Student: The target is a DUF3293 domain-containing protein from Burkholderiaceae, and the design is a 63-residue minibinder.

Target: MNHETLAAYMATLYRIHTQPAIDVRIGETNAAVAALLALHRVESAVFVTAFNPFSRRLGDEQNAARQHRLAEYLDGLTLAAIAGAGIDPTGAWPAETSLLALGATSATADDLMREFEQNAVVVIDRKGSVRLLLHPQLRDAPSLG

Starting binder: MIVTLKEEELPPELRERLRELLQNGTIAIEFPDDMTEEEARELFVEWFGEEVWEAYEEAERRR

Predicted complex (target, then binder):
Amino acid sequence: MNHETLAAYMATLYRIHTQPAIDVRIGETNAAVAALLALHRVESAVFVTAFNPFSRRLGDEQNAARQHRLAEYLDGLTLAAIAGAGIDPTGAWPAETSLLALGATSATADDLMREFEQNAVVVIDRKGSVRLLLHPQLRDAPSLG
Amino acid sequence: MIVTLKEEELPPELRERLRELLQNGTIAIEFPDDMTEEEARELFVEWFGEEVWEAYEEAERRR
Repeated sequence: MNHETLAAYMATLYRIHTQPAIDVRIGETNAAVAALLALHRVESAVFVTAFNPFSRRLGDEQNAARQHRLAEYLDGLTLAAIAGAGIDPTGAWPAETSLLALGATSATADDLMREFEQNAVVVIDRKGSVRLLLHPQLRDAPSLG
Repeated sequence: MIVTLKEEELPPELRERLRELLQNGTIAIEFPDDMTEEEARELFVEWFGEEVWEAYEEAERRR
């Protein structure tokens, strides 16, 4: 993963489509997301997308199919999921449809990154601490930027 | 390994450099469990530079 890709992850606004929406950023401690985890009686969650494997841009249809497989994968693990999106605060790229996997652990996150070819995912703990978890086998992925 | 570093833990000159990279002023990166500390350090230094890693080490010593 190169520096520009890492910076993009760090700058992204991760929106959880609750009512009202909860927005989180890497490095913050967010009370609303902590309350959400407590409400669902889970100790952790993982915010993940299947879009654009290893930051390679795919077409809308391909990304939608990948996101559908992600939803099926989480359902197979019996993990509740809340819709969300990764949002570029500058507006330079379109939002990436995402899912907040409630109850997912760092081990689950490793599996998700391997299965859906993602450089990183966002991990949230019970205190609402928001961290970027990197792929178990980091490597450069083709970049369109 | 989890590397956290708050903006106030940085020397002033490094804060400016990292603000261009980090909008909330905090680094919060979890490296894979099977990555050695040396491998994680090398990646961190590639991204943020040696001086930022030294600031992280200083912050860890004070915690």

Where do they meet?

Tutor: The binder's second strand pairs with the target strand running from R131 to L134, between the target's first helix and a short helix carrying P136, L138 and R139. All structures and binding changes here are computed, with none measured in a lab.

Student: Does the binder mutation E46S leave the target bound more firmly?

Tutor: No, just about as firmly in the prediction. Neither side chain at this second-helix position keeps a steady target contact, so the starting design stays.

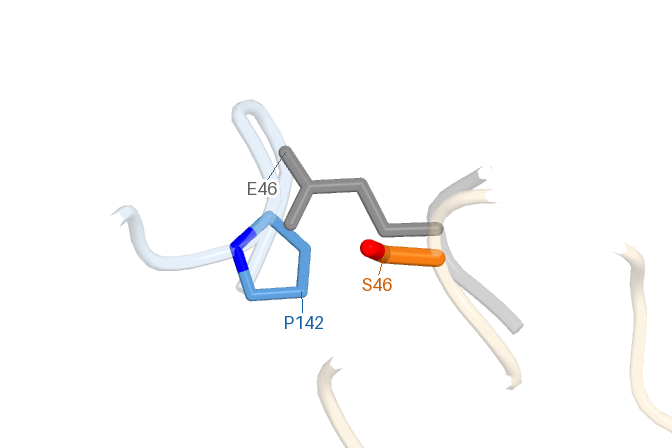
E46S near target P142, with the old side chain gray, the new one orange and target residues blue. Only one of the repeated predictions is pictured each time, with dashes for its possible hydrogen bonds; the text follows the consensus of the predictions, so the two can differ.

Student: Is L43V beneficial, detrimental or neutral?

Tutor: Predicted beneficial. In the binder's second helix, leucine rests against target L138, whereas valine meets P136, as does binder M35 now. The shorter side chain may let these surfaces settle together. This becomes the best design so far.

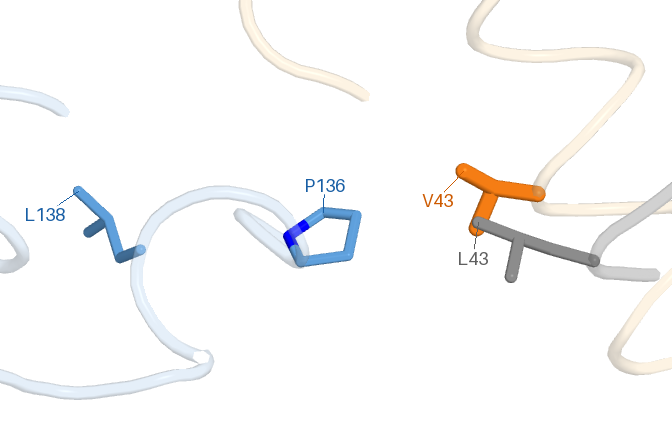
L43V with target P136 and L138.

Student: With Q23N and F31M together, is binding stronger or weaker?

Tutor: Far weaker, as modelled, with no reliable placement of the binder. Its loop residue Q23 had hydrogen-bonded to target A7's backbone and touched M10 and A11, while strand residue F31 grazed L133 and L134. Either mutation could be responsible.

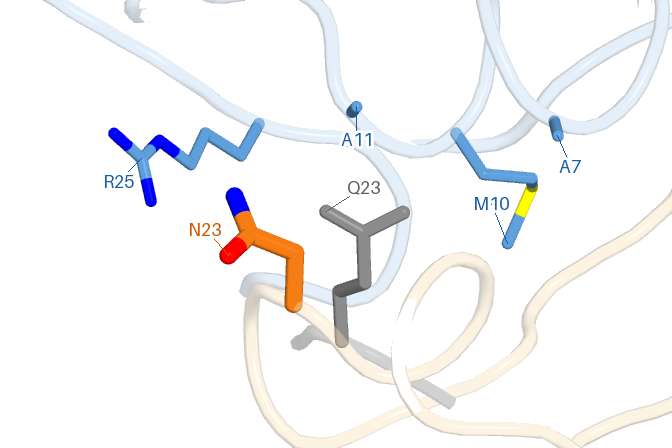
Q23N with target A7, M10, A11 and R25.

Student: Does F31L hold the target more firmly?

Tutor: No, far less firmly, by prediction. Leucine only brushes target R139, and neighboring binder E30 and P32 lose a backbone hydrogen bond and packing, respectively, with L134. Perhaps the aromatic ring braces the strand.

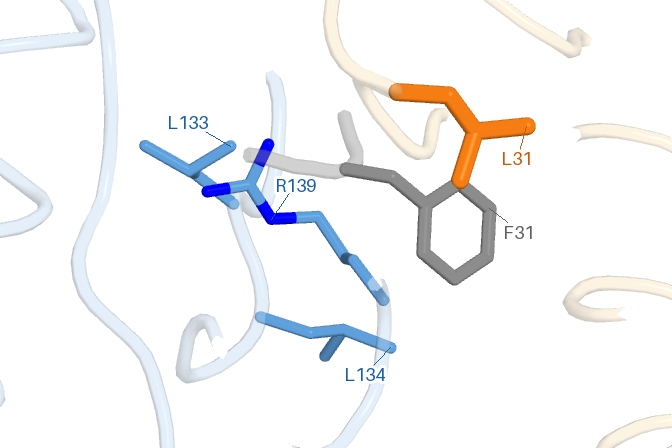
F31L with target L133, L134 and R139.

Student: Which label fits E30Y?

Tutor: Strongly detrimental in the model, which finds no convincing pose. Binder E30 forms a salt bridge with target R131, hydrogen-bonds to S106, lies against L133 and pairs its backbone with L132 and L134. Bulky, uncharged tyrosine cannot reproduce that salt bridge.

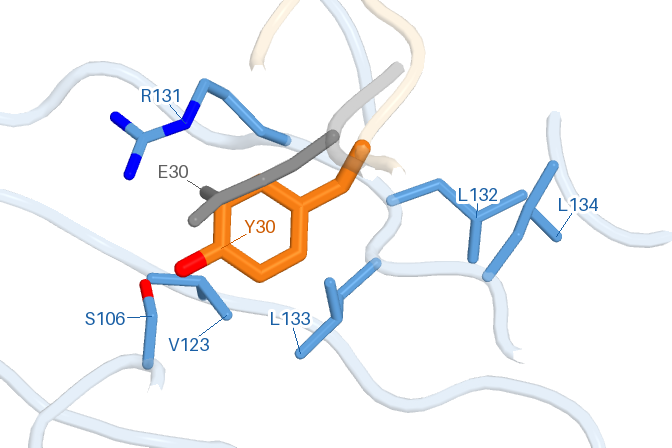
E30Y laid onto the earlier design's pose, with target S106, R131 and L132 to L134.

Student: And E30I, stronger or weaker?

Tutor: Predicted to be much weaker. Isoleucine keeps the backbone pairing and touches target R131 and L133, but the salt bridge and S106 bond disappear. Nonpolar contact seems a poor substitute for the carboxylate.

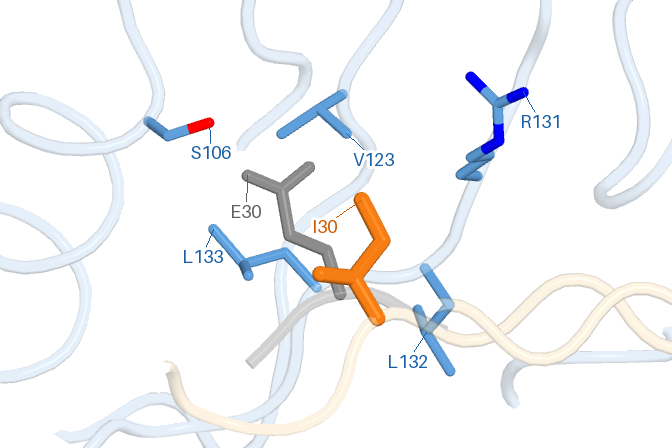
E30I with target S106, V123, R131, L132 and L133.

Student: Does D34S tighten the hold?

Tutor: Yes, the computed hold is firmer. This binder loop position gives up a salt bridge with target R114, and serine only skims P136 and R139, so the contacts don't explain the gain. D34S joins L43V in the best design so far.

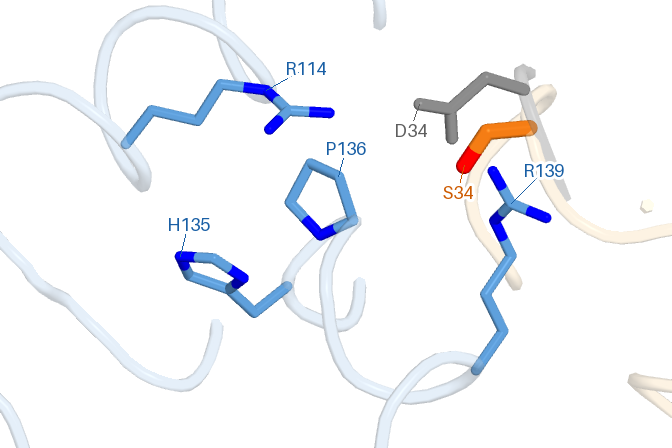
D34S with target R114, H135, P136 and R139.

Student: How would you label E20L?

Tutor: Predicted detrimental. Both side chains, in the binder's first helix, make only glancing contact with target A7 and M10, leaving the cause unclear.

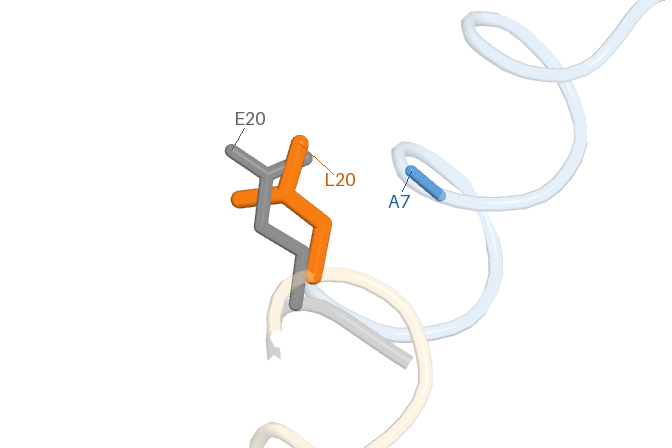
E20L beside target A7.

Student: Is binding stronger or weaker with A28V?

Tutor: Far weaker, the model says. On the pairing strand, valine keeps alanine's contacts with target R131 and L132 and adds G27, but binder E30 loses its bond to S106. The branched side chain may nudge the strand out of place.

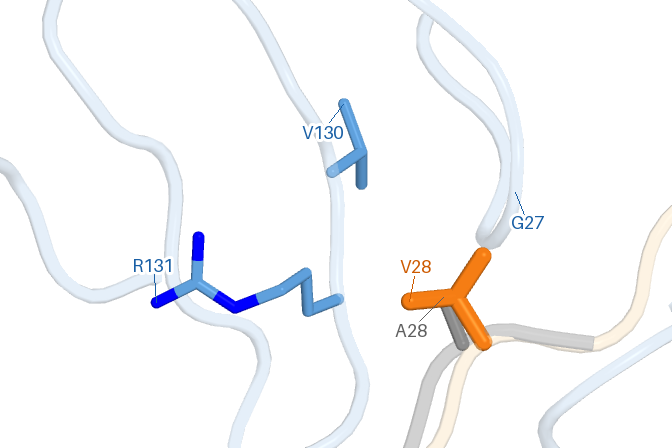
A28V with target G27, V130 and R131.

Student: Do E20R and E30A together bind more firmly?

Tutor: No, far less firmly in the prediction, and the binder shifts. Arginine leans on target A7, while alanine keeps the backbone pairing but loses the R131 and S106 bonds. Earlier variants cast suspicion on E30A, though this pair cannot isolate it.

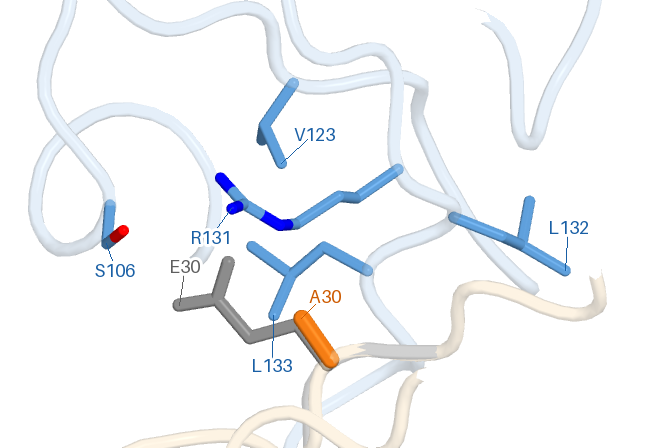
E30A with target S106, V123, R131, L132 and L133.

Student: What label goes on F31M with E46D?

Tutor: Severely detrimental, as computed, with no dependable pose. Binder F31 had rested on target L134, while E46 had no lasting contact. Given F31L's result, losing the ring is the likelier cause, but F31M never appears alone.

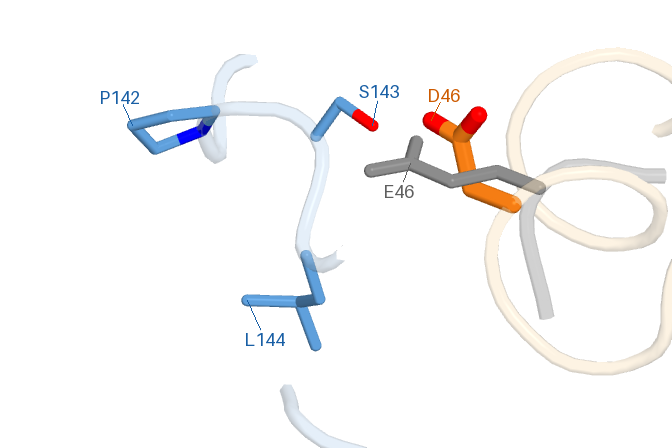
E46D with target P142, S143 and L144.

Student: Stronger or weaker for M35W?

Tutor: Predicted stronger. In this binder loop, tryptophan keeps methionine's contacts with target L138 and R139, covers P136 and hydrogen-bonds to its backbone. Binder S34 gains a backbone hydrogen bond with R139, and V43 and E46 reach P142. A broad ring with an NH donor seems to suit this patch. M35W is carried forward.

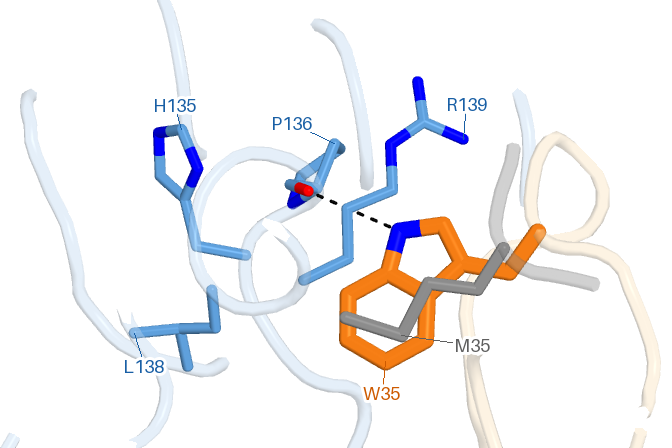
M35W with target H135, P136, L138 and R139.

Student: Do T4E and L21Y together secure the target more firmly?

Tutor: Yes, more firmly in the model. On the binder's first strand, glutamate hydrogen-bonds to target S129, where threonine had no steady partner. In the first helix, tyrosine keeps leucine's packing on L6 and A7 and hydrogen-bonds to H3. Either could supply the gain, and both enter the best design so far.

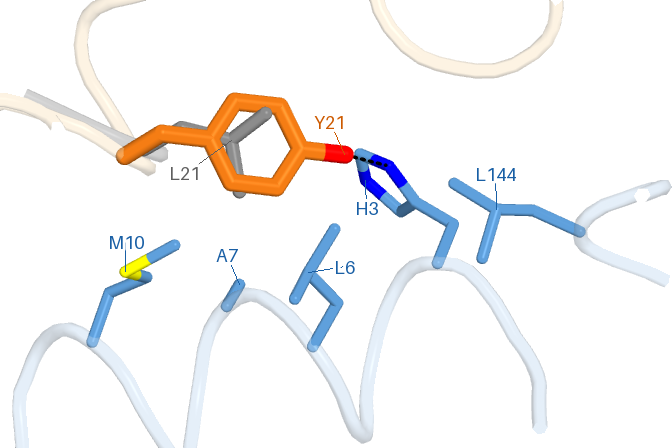
L21Y with target H3, L6, A7, M10 and L144.

Student: Are E4D and A28V together beneficial, detrimental or neutral?

Tutor: Predicted detrimental. Aspartate loses the bond to target S129. Valine again touches G27, this time losing the backbone bond with L132, which fits a disturbed strand.

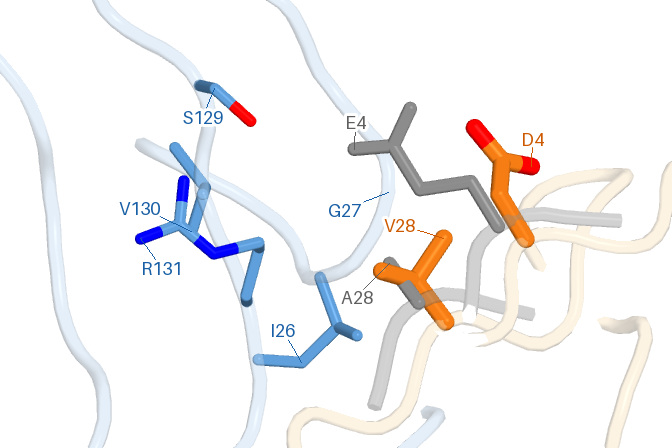
A28V and E4D with target I26, G27, S129, V130 and R131.

Student: Does W35A make binding stronger or weaker?

Tutor: Weaker, by prediction. Alanine merely grazes target L138, giving up tryptophan's packing and its bond to P136. Binder F31 and P32 now touch L138, apparently without replacing the ring.

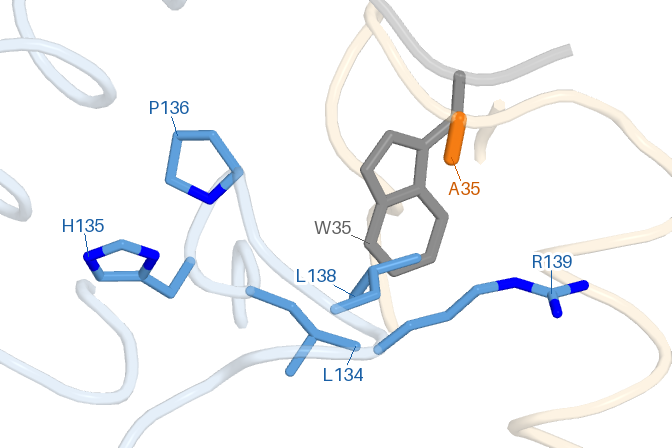
W35A with target L134, H135, P136, L138 and R139.

Student: Does E4D alone bind more firmly?

Tutor: No, about as firmly, as modelled. Aspartate trades the bond to target S129 for a salt bridge with R131. That points to A28V as the problem in their pairing. E4 stays.

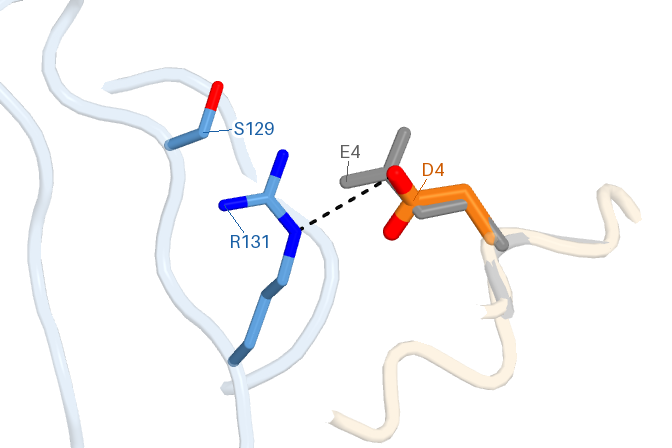
E4D with target S129 and R131.

Student: What is the label for E20S?

Tutor: Predicted detrimental. Glutamate brushes target H3 and A7, serine only A7, and distant contacts with R139 and P142 are lost. Local contacts explain little; since leucine also fares worse, the charge may matter.

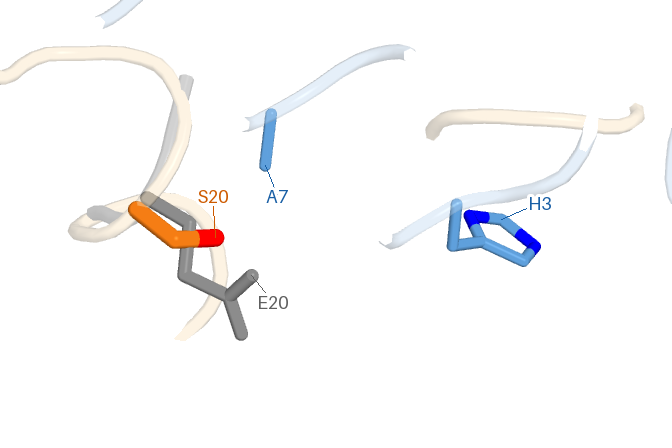
E20S with target H3 and A7.

Student: Which design comes out best overall?

Tutor: The one carrying T4E, L21Y, D34S, M35W and L43V. Its modelled interface is confident, and its predicted binding is far better than the start's.

Final binder: MIVELKEEELPPELRERLREYLQNGTIAIEFPDSWTEEEAREVFVEWFGEEVWEAYEEAERRR

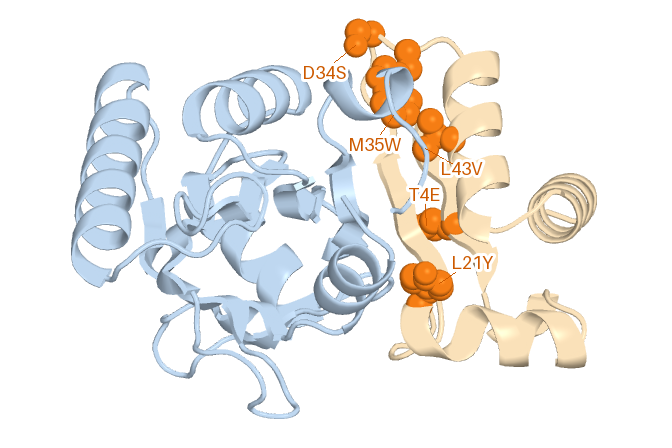
The final complex, target pale blue and binder pale orange, with side chains that differ from the start as orange spheres.

Student: So what does this target want from a binder?

Tutor: The predictions favor a strand paired with target L132 and L134, carrying small alanine at binder position 28, glutamate at 30 for target R131 and S106, and phenylalanine at 31.

Toward target P136, L138 and R139, they favor serine at binder position 34, tryptophan at 35 and compact valine at 43. Tyrosine at 21, facing target H3, is favored together with glutamate at 4, where aspartate does about as well. Binder I29, W47 and F48 add nonpolar contact around target L6, M10 and L134, though no variant tests them.

The predictions argue against removing E30's carboxylate, losing the rings at 31 or 35, putting valine at 28, or replacing E20 with leucine or serine.